Shaping a nanobody against an N-acetyltransferase domain

An aspartate sits on a helix amid leucines and alanines, a negative charge on a largely nonpolar patch beside an exposed strand. This is our site, on an N-acetyltransferase domain-containing protein from Actinomycetes, and our binder is a nanobody.

The target: MGRYLNRPASSGEVNDAMGSDPNHDLVPPNGLFLLARVAGRPVGCVGLRLLVPDIAEIKRMYVRPEVRGLGLGADLLAAAEDAAHALGATRTRLDTRHDLVEARRLYASHGYVEIPPYSDNPYADHWFEKRLA

The starting nanobody: QVQLVESGGGLVQAGGSLRLSCAASGFTVNVWRMEWYRQAPGKEREGVASIRNNGHGTRYADSVKGRFTISRDNAKNTVYLQMNSLKPEDTAVYYCNVAILYGGVELDYYWGQGTQVTVSA

The predicted pose of the binder on its target:
Amino acid sequence: MGRYLNRPASSGEVNDAMGSDPNHDLVPPNGLFLLARVAGRPVGCVGLRLLVPDIAEIKRMYVRPEVRGLGLGADLLAAAEDAAHALGATRTRLDTRHDLVEARRLYASHGYVEIPPYSDNPYADHWFEKRLA
Amino acid sequence: QVQLVESGGGLVQAGGSLRLSCAASGFTVNVWRMEWYRQAPGKEREGVASIRNNGHGTRYADSVKGRFTISRDNAKNTVYLQMNSLKPEDTAVYYCNVAILYGGVELDYYWGQGTQVTVSA
Repeated sequence: MGRYLNRPASSGEVNDAMGSDPNHDLVPPNGLFLLARVAGRPVGCVGLRLLVPDIAEIKRMYVRPEVRGLGLGADLLAAAEDAAHALGATRTRLDTRHDLVEARRLYASHGYVEIPPYSDNPYADHWFEKRLA
Repeated sequence: QVQLVESGGGLVQAGGSLRLSCAASGFTVNVWRMEWYRQAPGKEREGVASIRNNGHGTRYADSVKGRFTISRDNAKNTVYLQMNSLKPEDTAVYYCNVAILYGGVELDYYWGQGTQVTVSA
């Protein structure tokens, strides 16, 4: 079942995709989870974890459809990169499905380069990496 | 509560200049990102220029690059948009948008009311 194919994920689908301890690694000291809010309403999120001391992985990026096109995805990505740098990482990595064209465009325009698979995620088709300054 | 005070809009002749300001207050941390958007009659709202607090620098729409400059004064939590060589197609309502990052884990977004910029031929 594709989480992002042709429809927004429901709350149940998000919980299923995050099944066993979905935010375990996305907490301090070696990770974090960021929320974006408009007028107090959660409208997006992104998670971060260290894979190894110098490489962080960005996960669980989501922006609600009704607020897309306002730069929230780019903001969440930049905030996650800032957090990765603060944790000591020199690179950030992420994966995505082939049919998430907007996500792939976002990553390409923000300095991400496609690399060979680094994970066994069955829902990913593309893997990316950015070297942080 | 968070407040945004926009100023500097008005009427100007083509080729002229204006400087927009957006002062943000009512929070305990610096503004993480400020951005100017604009919306012309019958058009979709578009991003014009953005600036972040930690060295990711500035970004500009292609249509304003080289003519507009965004800058910020962190001590006043104020962002500026210097608009030079103004053209009639720059006529729009300009909106300030700020993002505040609390505790490194929460981005809260706030919008100004907008200020009218009118560029006469």

Every structure and effect here is computed by comparing predicted interfaces; none is measured. Numbering runs sequentially along each chain, not by an antibody scheme.

That aspartate is target D75, and binder R33 forms a salt bridge with it. Along the same helix, binder W32 covers A78 and A79, and binder N54 hydrogen-bonds to D82. In the binder's CDR3 loop, V105, L107 and Y109 pair backbone to backbone with the target strand at L35 and R37. All mutations are in the binder, and we compare each mutant with the reference, the best design so far.

We begin with L107S/Y109H, and predicted affinity falls far below the reference. Binder L107 normally rests against target A36, D75 and L76, while Y109 lies on V38 and L72 and hydrogen-bonds to D75. The mutant has no reliable pose. Lost nonpolar surface is a likely cause, though we cannot separate the two mutations.

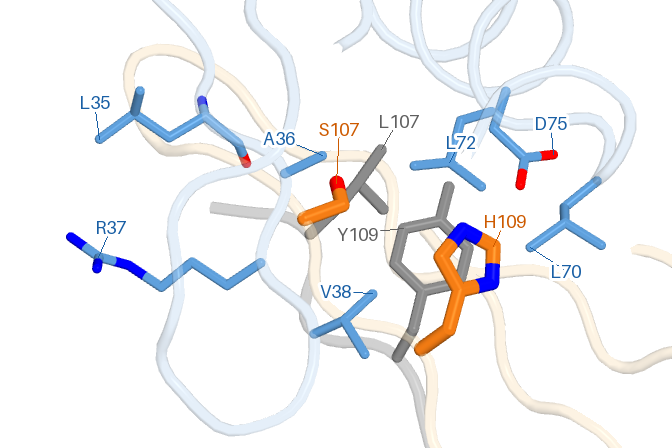
L107S/Y109H laid onto the reference pose near target A36, V38 and D75, with old side chains gray, new ones orange and target residues blue. The close-ups each come from a single predicted structure, whose polar contacts are dashed; the discussion ignores those that don't recur across predictions.

As for V105I, it is predicted to bind much like the reference, so valine stays. The hydrogen bond to target L35 persists, and since the backbone makes it, the extra carbon probably has little to add.

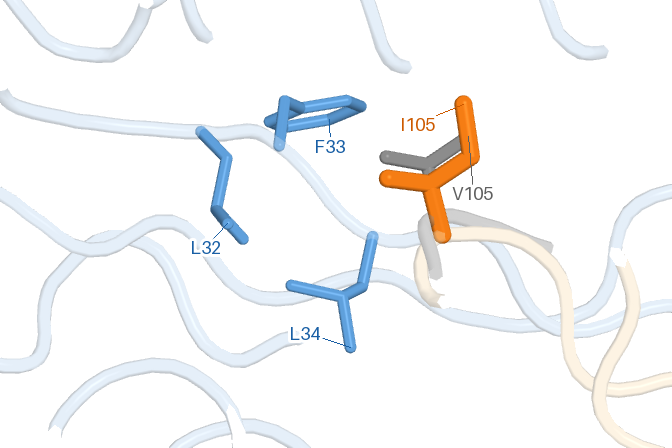
V105I beside target L32, F33 and L34.

The modelled complex bearing E106D/L107Q is likely far looser, with no dependable placement of the binder. Shortening E106 may strain its salt bridge with target R37, while glutamine brings a polar amide toward target A36 and L76. Either could be responsible.

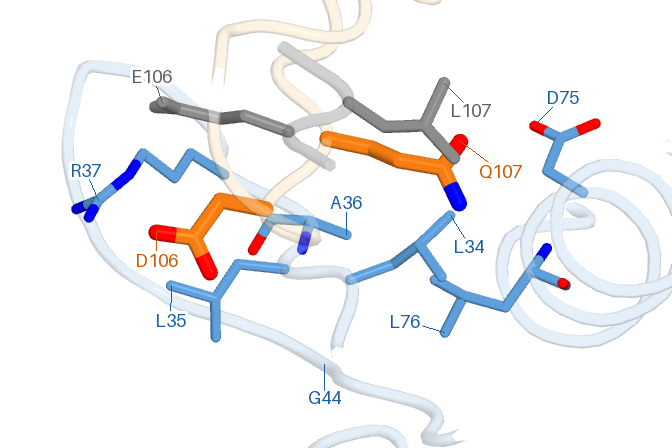
E106D/L107Q laid onto the reference pose near target A36, R37 and L76.

After Y109Q, the predicted interface is plausibly much less stable. This mutation alone leaves the pose uncertain, which suggests that target V38 and L72 want a more hydrophobic neighbor than glutamine.

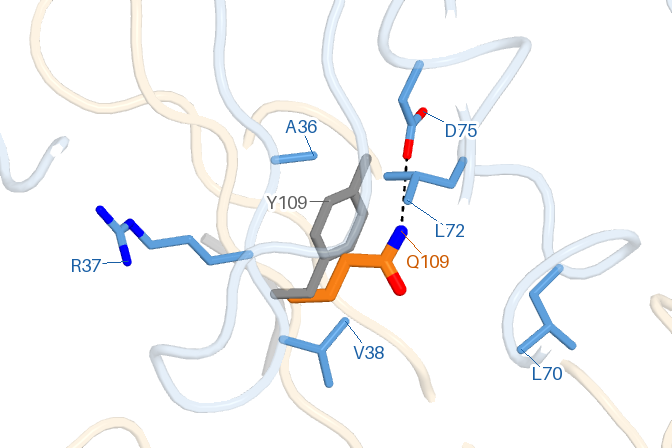
Y109Q near target V38, L72 and D75.

Given R52L/N54D/Y109D, we expect binding to fall far short of the reference. No convincing complex emerges. Binder R52 only grazes target A78, but N54 and Y109 hydrogen-bond to target D82 and D75, so both new aspartates would face like charges and may be repelled.

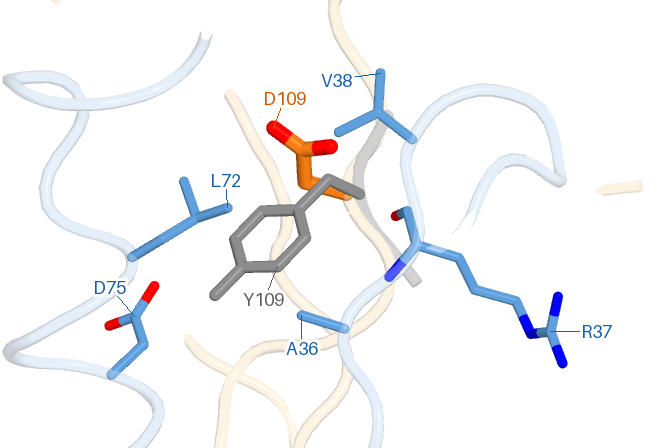
Y109D laid onto the reference pose near target V38, L72 and D75.

With V105W/D108W, predicted affinity roughly matches the reference, which we keep. W105 holds its backbone bond and reaches target R7, P8 and L32, while W108 lies on target G40 and R37, which D108 hardly meets. Binder R52 gains a salt bridge to target D82, and binder L107 leaves L76. More contact need not mean a better prediction.

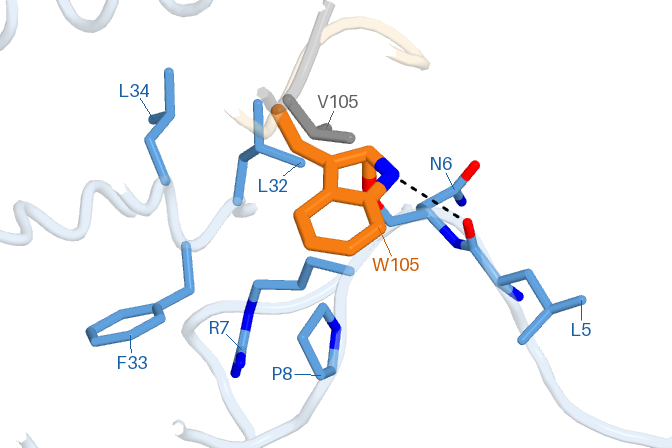
V105W beside target R7, P8 and L32.

Turning to R52P/G104T, the mutant is predicted to bind far more loosely. The original residues merely brush target A78 and L34, so lost contacts do not explain its unsettled pose. Proline may distort CDR2, or branched threonine may restrict a turn that glycine allows.

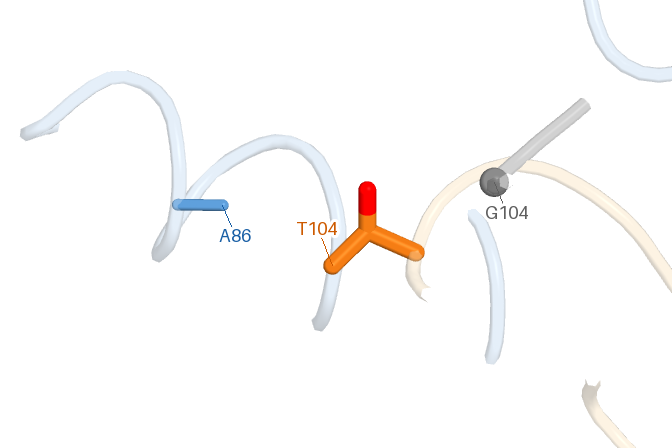
G104T near target A86.

The computed complex with E106Q/L107V/Y109I is likely much looser than the reference, and its geometry is uncertain. Glutamine removes the charge that pairs with target R37, valine shortens the reach toward target A36 and L76, and isoleucine lacks the hydroxyl that meets target D75. We cannot assign the loss to any one of them.

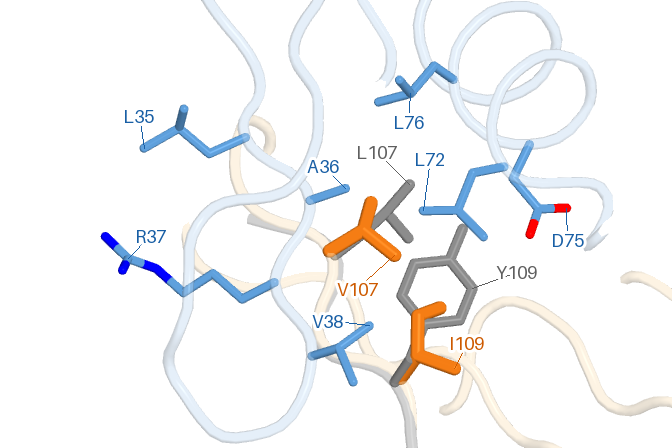
L107V/Y109I laid onto the reference pose near target A36, V38 and D75.

Following N54I/L107T/Y109V, the modelled interface looks far less stable, without a trustworthy pose. The side chains that hydrogen-bond to target D82 and D75 are gone, and position 107 becomes smaller and more polar. Each may contribute.

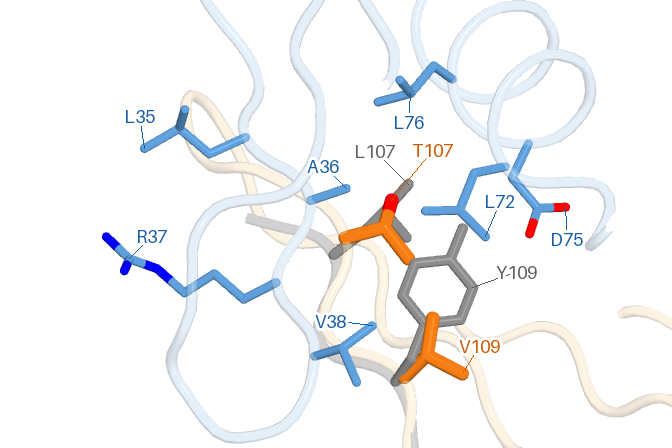
L107T/Y109V laid onto the reference pose near target A36, V38 and L76.

Given L107R alone, expected binding is far weaker, and the nanobody finds no clear seat. Arginine might seem a good partner for target D75, but the space between strand and helix, lined by target A36 and L76, apparently cannot house a long, charged side chain.

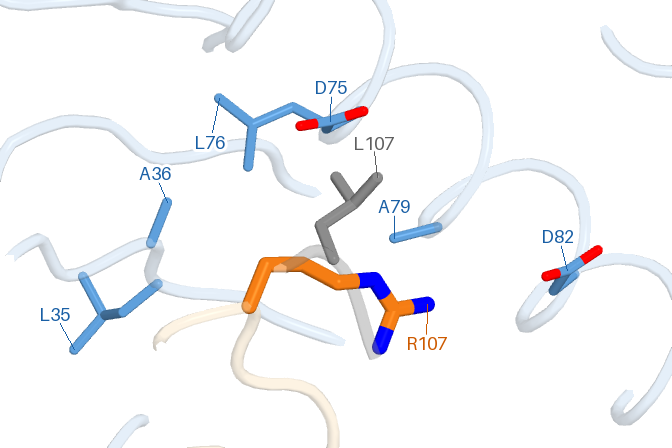
L107R among target A36, D75, L76 and A79.

With V29F/Y102M/D108S, predicted affinity drops sharply and the pose becomes unreliable. Binder V29 and Y102 make no lasting contact with the target, and D108 only skims target R37, so the contacts leave this result unexplained.

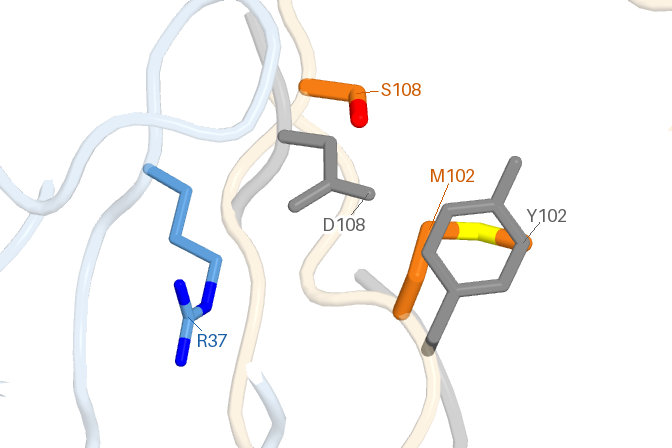
Y102M/D108S with target R37.

As for G104L, it is predicted to bind more tightly, and it becomes the reference. Where glycine scarcely reaches target L34, leucine lies against the target helix at D82 and A83. Binder W32 also gains a hydrogen bond to D82, while binder L107 loses touch with L76. The new side chain probably fills space that glycine leaves empty.

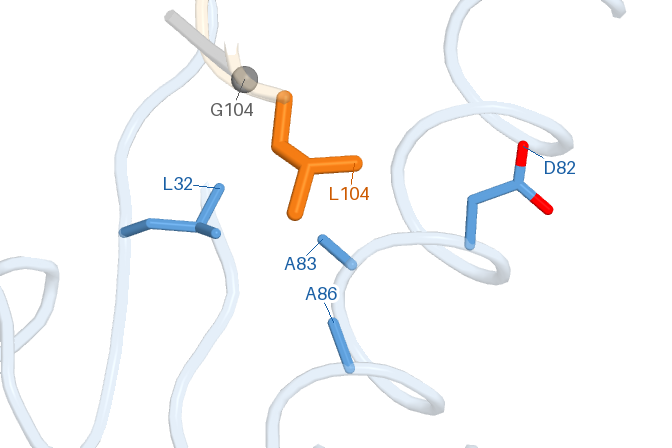
G104L among target L32, D82, A83 and A86.

Add R52Y/V105T, and the modelled complex is likely tighter again, so both mutations carry forward. In the reference, R52 now forms a salt bridge with target D75 and leans on A78. Tyrosine keeps that packing and offers D75 a hydrogen bond instead, and T105 preserves the backbone bond to target L35. Binder R45 and L104 gain contact with target L70 and L32, respectively. Neither mutation can take sole credit.

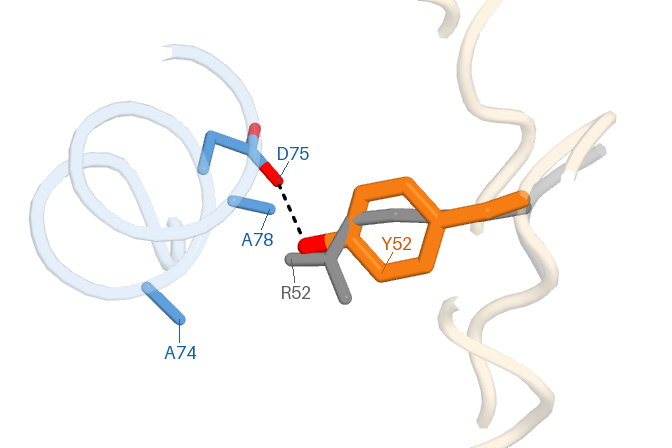
R52Y beside target A74, D75 and A78.

After L107F, the predicted interface is plausibly far less stable. The ring touches target A36 and D75, but leucine's backbone bonds to target L35 and R37 disappear, along with its contact with L34. Binder W32 loses its bond to D82, and the new contacts of R45 and L104 go too. Phenylalanine is presumably too bulky to let the strands pair.

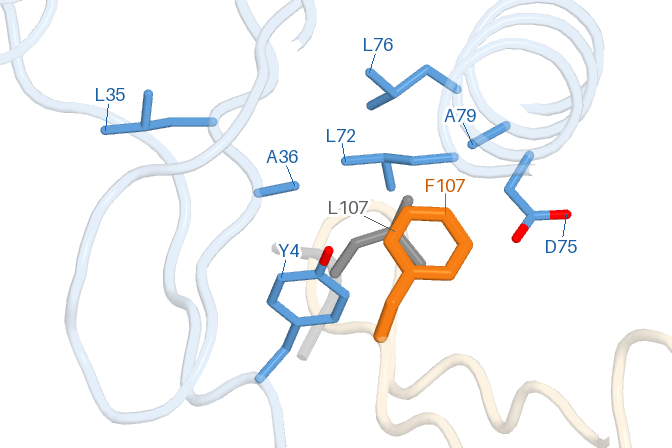
L107F among target L35, A36, D75 and L76.

Given N54R/D108Y/Y109I, the mutant is expected to surpass the reference in binding, and it takes over. Y108 settles against target R37, and binder H56 against target D82. There are apparent costs: R54 gives up the bond to D82, binder E35 sits near the like charge of D75, and I109 loses target L72 and D75. Yet I109 keeps the backbone bond to R37 and the packing on V38. We cannot isolate the source of the gain, but in this setting tyrosine at 109 is dispensable.

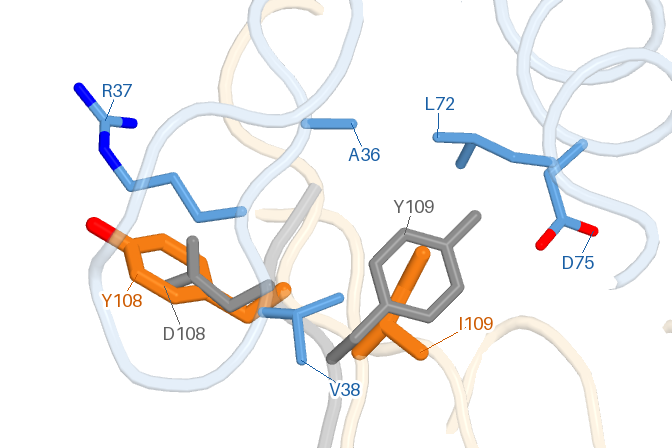
D108Y/Y109I near target R37, V38, L72 and D75.

With Y108L, computed affinity is about level with the reference, so tyrosine stays. Leucine also rests on target R37, suggesting that this contact needs no aromatic ring. Binder L101 picks up target A79, while binder L104 trades L32 and A86 for D82.

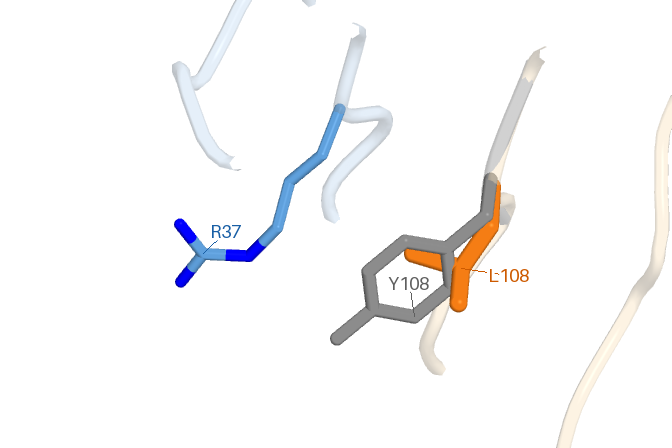
Y108L beside target R37.

The best design therefore carries R52Y/N54R/G104L/V105T/D108Y/Y109I. Its interface is confidently modelled, and its predicted binding is far better than at the start.

Its sequence: QVQLVESGGGLVQAGGSLRLSCAASGFTVNVWRMEWYRQAPGKEREGVASIYNRGHGTRYADSVKGRFTISRDNAKNTVYLQMNSLKPEDTAVYYCNVAILYGLTELYIYWGQGTQVTVSA

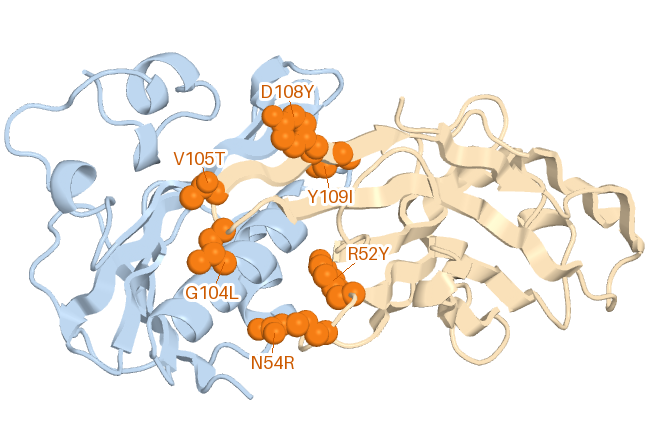
The whole final complex, with the target pale blue, the binder pale orange and side chains that differ from the start as orange spheres.

So what does this target want? The predictions favor a CDR3 that pairs with target L35 and R37 through the backbone of binder positions 105, 107 and 109. They favor leucine at 107 and a hydrophobic side chain at 109 against target V38, while 105 accepts varied residues. Target R37 is met by glutamate at 106 and by tyrosine or leucine at 108. On the helix, the favored design places binder L104 near A83 and A86, W32 over A78 and A79, and H56 at D82, with R33 and Y52 as polar partners for D75. Binder Y37, R45 and W111 gather around target L70.

The predictions argue most directly against arginine or phenylalanine at 107 and glutamine at 109. With less certainty, because the mutations come in combination, they also discourage small or polar residues at 107, proline at 52, and new acidic side chains facing the target's aspartates.